# Substitutions in a nanobody directed at a Stenotrophomonas DUF306 protein

## The starting interface

The starting design was a 124-residue nanobody (VHH) modelled against a DUF306 domain-containing protein from Stenotrophomonas. All structures and effects reported here are computed predictions, plausible but untested by experiment.

Target sequence: MVLTGCGYKTETGTGLLTEFEYLGCAGDWNETIYDPEVTVSGTPGAATFLVRNPAGCGYDQGSNGKARVDGNTLKLDYTLSSSGGDMAACICEYRARFLISGLPADVTKVRVNGDKARLKGDLIRTSEAPPR

Starting design: QVQLVESGGGMVQPGGSLRLSCAASGFSVSDAEMSWVRRAPGKGPEWVSTIFSRGGPTSYADSVKGRFTISRDNAKNTLYLQMNSLKPEDTALYYCTAIYMVRIDGGRRPSGYWGQGTQVTVSS

Predicted complex (target, then binder):
Amino acid sequence: MVLTGCGYKTETGTGLLTEFEYLGCAGDWNETIYDPEVTVSGTPGAATFLVRNPAGCGYDQGSNGKARVDGNTLKLDYTLSSSGGDMAACICEYRARFLISGLPADVTKVRVNGDKARLKGDLIRTSEAPPR
Amino acid sequence: QVQLVESGGGMVQPGGSLRLSCAASGFSVSDAEMSWVRRAPGKGPEWVSTIFSRGGPTSYADSVKGRFTISRDNAKNTLYLQMNSLKPEDTALYYCTAIYMVRIDGGRRPSGYWGQGTQVTVSS
């Protein structure tokens, strides 16, 4: 599978989530820990959250990225769907990129599609200065 | 030990509604990735809908979006498919499936389970 710009559309927005991109399945999930992982990089105005999450094989579409804050938790959700084919017992490593702007300073946790995610890198957040 | 039992199928006129149930035992439905899959006569399996673990999102095949709703009731340990605006093309044997992680020596492995299916027939 070719990442970024091949077979998948970038979704854009103006709030907390400014861009979402589904990157597809990168192969079998080969770790013994079946929790999602989020790698964070960038700046408070343009922080990239690269999501790796395990799910059943067979989803060939990803869409409807959403980000919301609930208490001290950033919730990242997106929809996996299939255009056809069998649901299999194997587990794929699905990848998606969330571009986050203005993550509040009191956020300390991330969930992906409802599951607690492991963090790689520090959360990139704004100060608690007023938004305007 | 793990068991999935579908029910709620039947014959219905086009435009009608049915609610399918899938009673699960041997695991909690909230901890599994659960799906509905259907087999129409003479065709292979077609994915219908998935609900992800622990309050994760739902997803639907394009052919059923806006008409079908997947949900679960954790207290009854049951998965549901509400089917509205049924069409003859929805005629199929509907299966409940689950992917649930089990701990095995040397790591975790997914286990996939299928029910026996419940027949839905949409005919005028």

Residues are numbered sequentially along each chain, without an antibody numbering scheme.

The binder sat on the target using all three CDRs and part of its framework. Binder residues E33, W47, T50 and F52 gathered around target Y59. Elsewhere in CDR2, S53 and R54 met target D115, P57 lay against target N113, and S59 reached target L80 and S81. Framework residues V37, P45 and W47 together covered target D86 and M87, while CDR3 rested on target Y34 and I91.

Each variant carried one substitution and was compared with the reference, meaning the best design up to that point.

## CDR1 and CDR2 around target Y59 and L80

Introduced into CDR2, S59->I was a large setback for predicted binding. The serine had hydrogen-bonded to the backbone of target L80 and packed against target S81. The variant could not be placed on the target with confidence, possibly because isoleucine has no hydroxyl to make that bond.

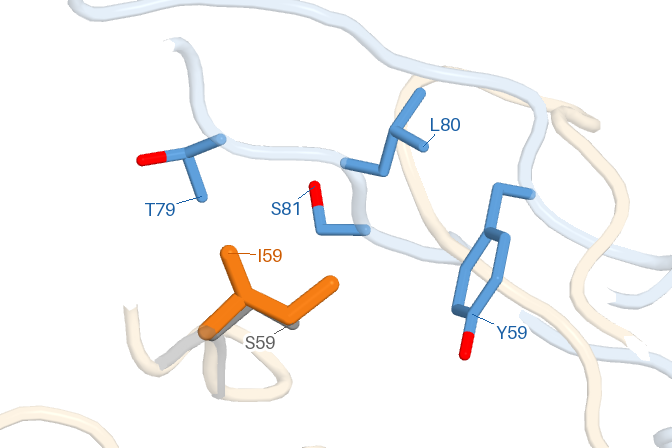
S59->I overlaid on the reference pose near target Y59, T79, L80 and S81, with the old side chain in gray, the new one in orange and target residues in blue. Here and below, any dashes link polar atoms that lie close in one sampled model; the text goes by what most predictions agree on, which may be fewer bonds.

Predicted affinity following F52->I, also in CDR2, decreased sharply. The phenylalanine had packed against target Y59 and L80, and no reliable pose emerged with isoleucine. Hydrophobic character alone appeared insufficient, perhaps because a short, branched side chain cannot cover the same surface as a flat ring.

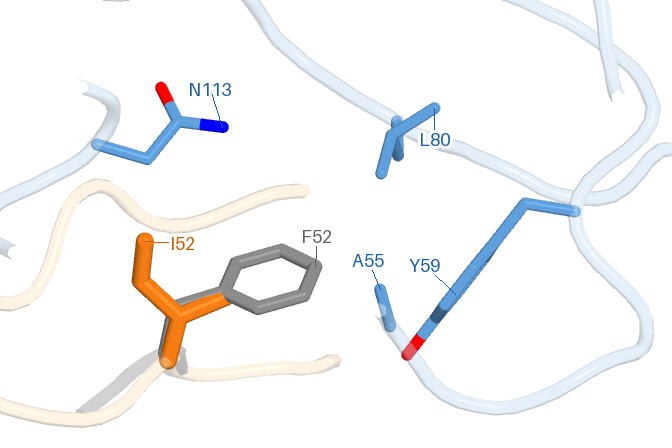
F52->I overlaid on the reference pose, with target A55, Y59, L80 and N113.

Modelled binding by the S35->Y variant trailed far behind that of the reference. This CDR1 serine had only grazed target Y59, and the tyrosine variant had no dependable pose. A large ring probably crowded the space where neighboring binder residues met the target.

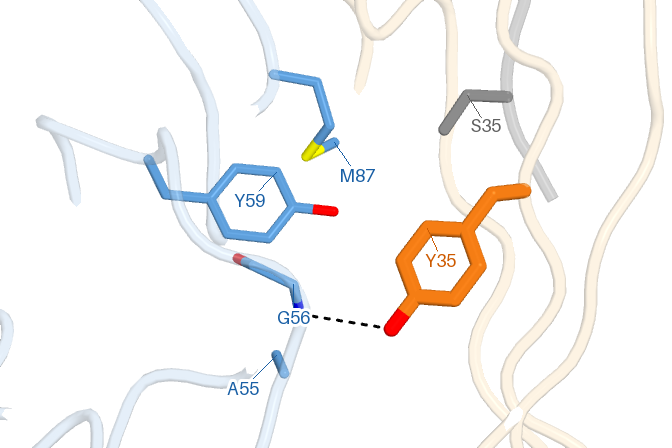
S35->Y with target A55, G56, Y59 and M87.

Following S59->F, the complex showed severely impaired binding in the model, and its geometry was uncertain. Like isoleucine, phenylalanine added bulk and removed the hydroxyl that had bonded to the target L80 backbone. The two results suggested a preference for a small, polar residue here.

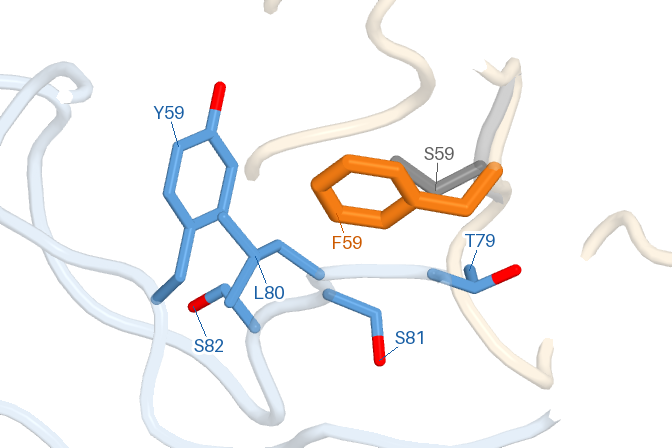
S59->F overlaid on the reference pose, with target Y59, T79, L80, S81 and S82.

Bearing F52->E, the binder was predicted to bind much less strongly and could not be positioned reliably. Glutamate replaced the ring that had rested on target Y59 and L80 with a charged group, which would probably be costly to bury there.

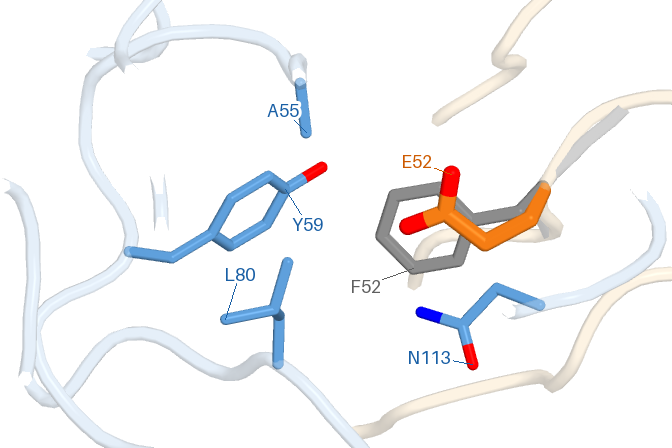
F52->E overlaid on the reference pose, with target A55, Y59, L80 and N113.

In CDR1, E33->S was a major setback for computed binding. The glutamate had hydrogen-bonded to both target Y59 and the backbone of target G56, and had also packed against the tyrosine. The variant gave no trustworthy pose, and serine was likely too short to bridge those partners.

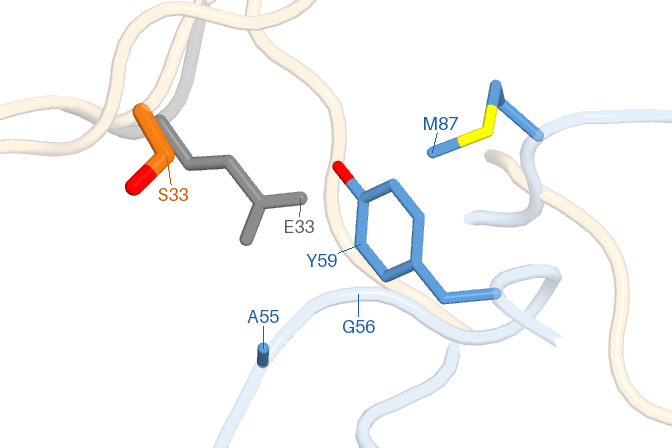
E33->S overlaid on the reference pose, with target A55, G56, Y59 and M87.

Expected affinity following E33->D decreased, though less steeply than with serine, and the pose was again uncertain. Aspartate keeps the carboxylate, which may explain the smaller penalty. Being one methylene shorter, however, it may not have reached target G56 and Y59 together.

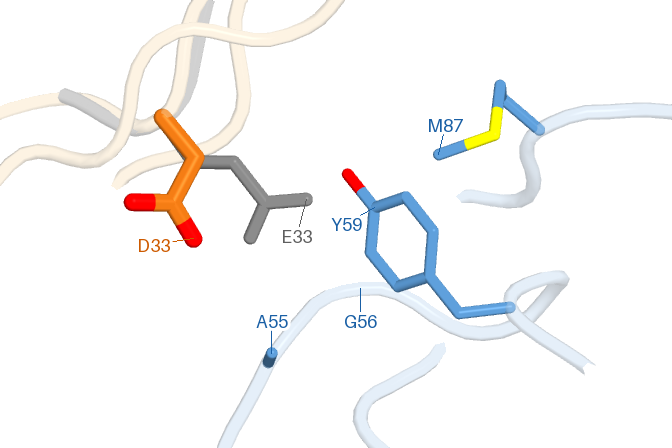
E33->D overlaid on the reference pose, with target A55, G56, Y59 and M87.

Predicted binding by the E33->Q variant fell far short of the reference, with no well-defined placement on the target. Glutamine has the reach of glutamate but is neutral and exchanges one acceptor oxygen for a donor group. The bonds to target G56 and Y59 therefore seemed to need both the carboxylate and the full side-chain length.

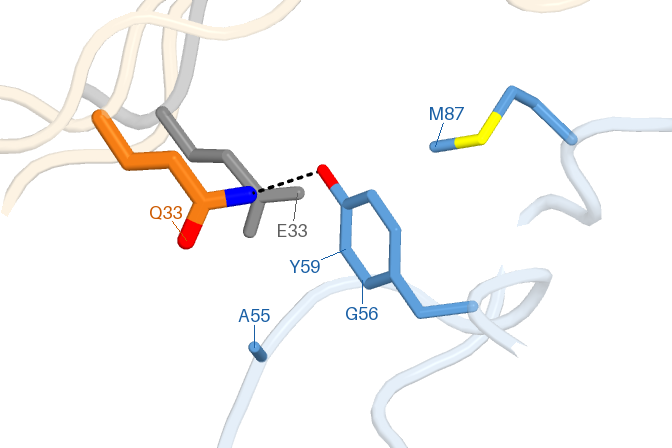
E33->Q with target A55, G56, Y59 and M87.

Following T58->Y in CDR2, the modelled complex showed essentially unchanged binding. Threonine and tyrosine alike made only marginal contact with target T79, so the larger ring apparently found room without adding useful packing. The substitution was not retained.

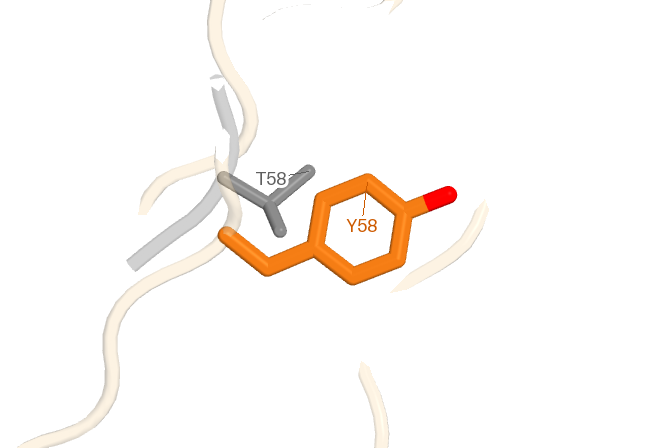
T58->Y, with no target residue close enough to be drawn.

With F52->G, the binder was expected to bind far less strongly, and no convincing pose was obtained. Glycine removed all side-chain packing against target Y59 and L80 at this position and may also have loosened CDR2. The starting design remained the reference.

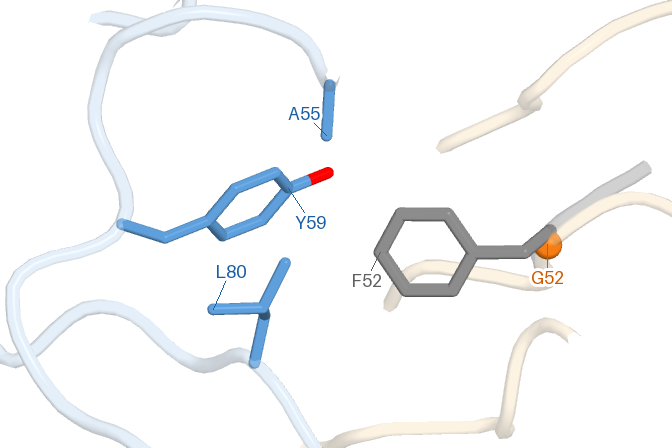
F52->G overlaid on the reference pose, with target A55, Y59 and L80.

## CDR3 beside target I91 and Y34

Introduced into CDR3, G112->F was a large improvement for predicted binding. Glycine had made no consistent contact, whereas phenylalanine packed against target A89, C90 and I91. Covering this nonpolar patch probably outweighed the loss of packing between binder E33 and target Y59. The variant became the reference.

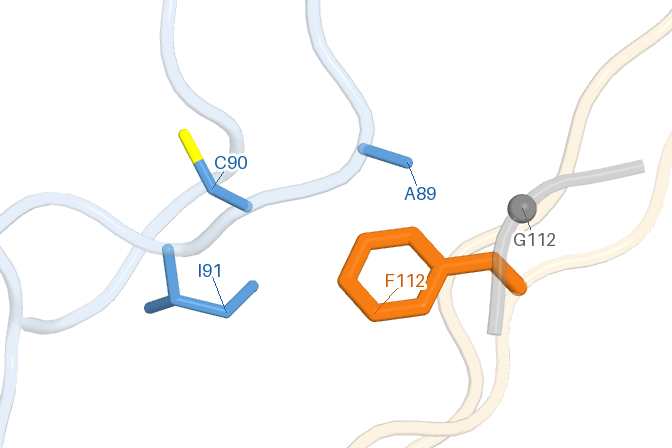
G112->F with target A89, C90 and I91.

Computed affinity following V102->P increased relative to that new reference. Valine had not engaged the target steadily, but proline lay against target Y34. Binder M101 also gained contact with target P54, and binder E33 again packed against target Y59. In exchange, binder I99 lost its packing against target I91, and binder R108 lost a salt bridge to target D35. Proline pairs well with aromatic rings and restricts the backbone, so both direct contact and a resettled CDR3 may have contributed. The substitution was carried forward with G112->F.

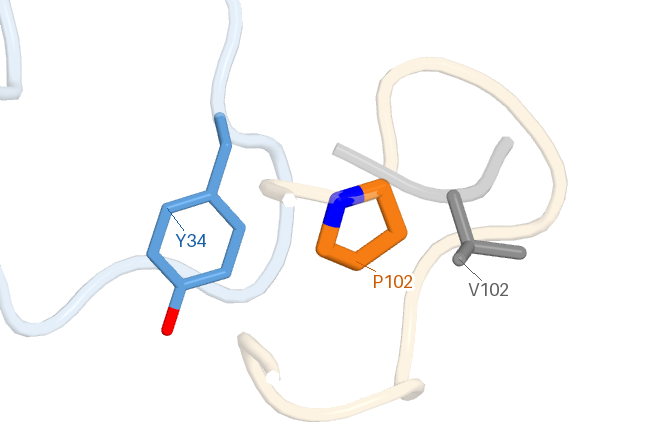
V102->P with target Y34.

## CDR2 beside target N113

Modelled binding by the P57->I variant surpassed that of the reference. Proline had packed only against target N113, while isoleucine kept that contact and extended to target D77. The wider contact, perhaps helped by a freer backbone, appeared to more than offset a lost hydrogen bond between binder S53 and target D115. This variant became the reference.

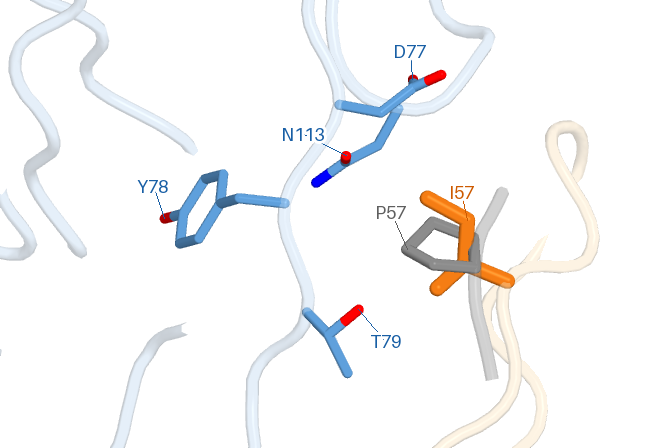
P57->I with target D77, Y78, T79 and N113.

## Along the CDR3 loop

Following Y100->D, the complex showed about the same predicted binding. Neither residue made sustained contact with the target, which probably explains why so different a side chain was tolerated. Binder I99 regained its packing against target I91 without evident benefit, and the reference was kept.

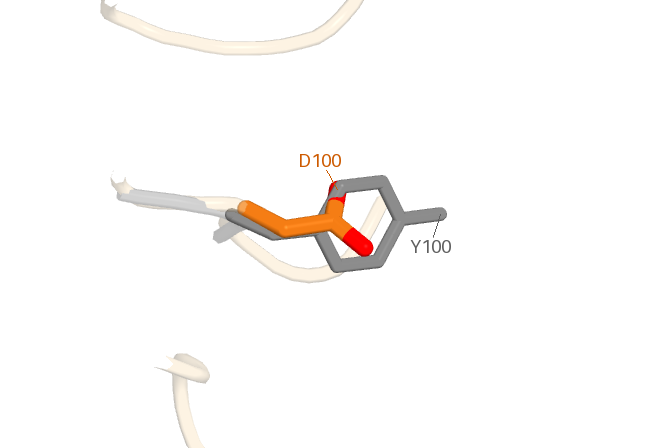
Y100->D, with no target residue close enough to be drawn.

Bearing I99->P, the binder was predicted to bind much less strongly. In the reference, isoleucine only brushed target G56 and I91. Proline packed against target A89, C90 and I91, but the binder adopted a different pose, so these contacts were not simple additions to the existing interface. Proline lacks a backbone NH and may have distorted the base of CDR3. The substitution was discarded.

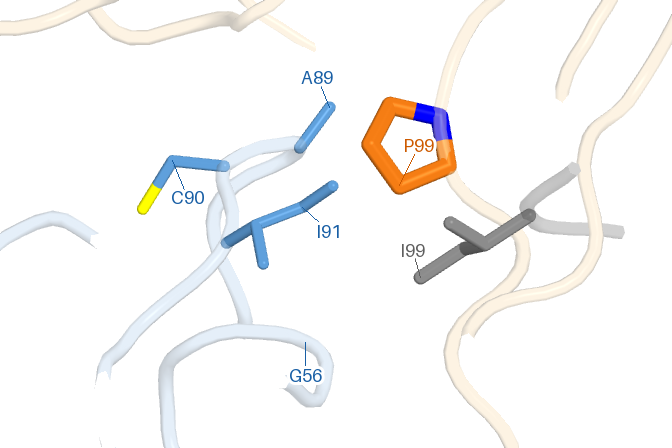
I99->P with target G56, A89, C90 and I91.

Introduced into the same reference, R109->T was a neutral change for computed binding. Neither arginine nor threonine held a stable contact with the target, suggesting that the positive charge contributed little there. The substitution was not carried forward.

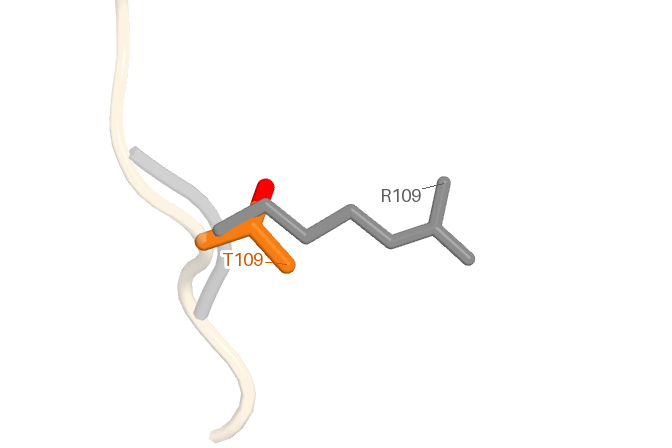
R109->T, with no target residue close enough to be drawn.

## The interface as a whole

The best design overall was P57->I/V102->P/G112->F. Its predicted binding was far better than that of the starting design, and its interface was modelled with confidence.

Final design: QVQLVESGGGMVQPGGSLRLSCAASGFSVSDAEMSWVRRAPGKGPEWVSTIFSRGGITSYADSVKGRFTISRDNAKNTLYLQMNSLKPEDTALYYCTAIYMPRIDGGRRPSFYWGQGTQVTVSS

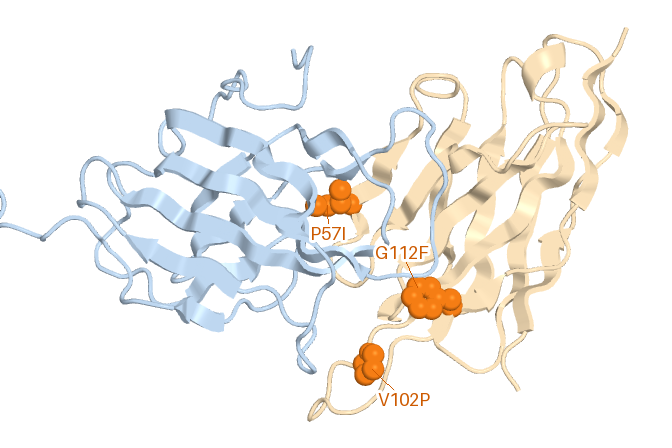
The final complex, with the target in pale blue, the binder in pale orange and the side chains changed by P57->I/V102->P/G112->F as orange spheres.

The predictions favored a closely fitted core around target G56, Y59 and L80. On the binder, this meant a full-length carboxylate at position 33, an aromatic ring at 52, a small hydrogen-bonding residue at 59 and little bulk at 35. Binder W47 and T50 also met target Y59, although neither was varied.

Around that core, the predictions favored added nonpolar side chains: above all phenylalanine at binder position 112 against target A89, C90 and I91, then proline at 102 against target Y34 and isoleucine at 57 against target D77 and N113. In the final complex, binder M101 and P110 also covered target Y34 and I91, binder P45 met target D86, and binder R103 bonded to the target Y34 backbone and formed a salt bridge with target D115. The contributions of these four residues were not tested.

Binder positions 58, 100 and 109 made little or no contact and tolerated the one replacement tried at each. The predictions argued against shortening or neutralizing binder E33, removing the ring of F52, placing bulky residues at S35 or S59, and introducing proline at I99.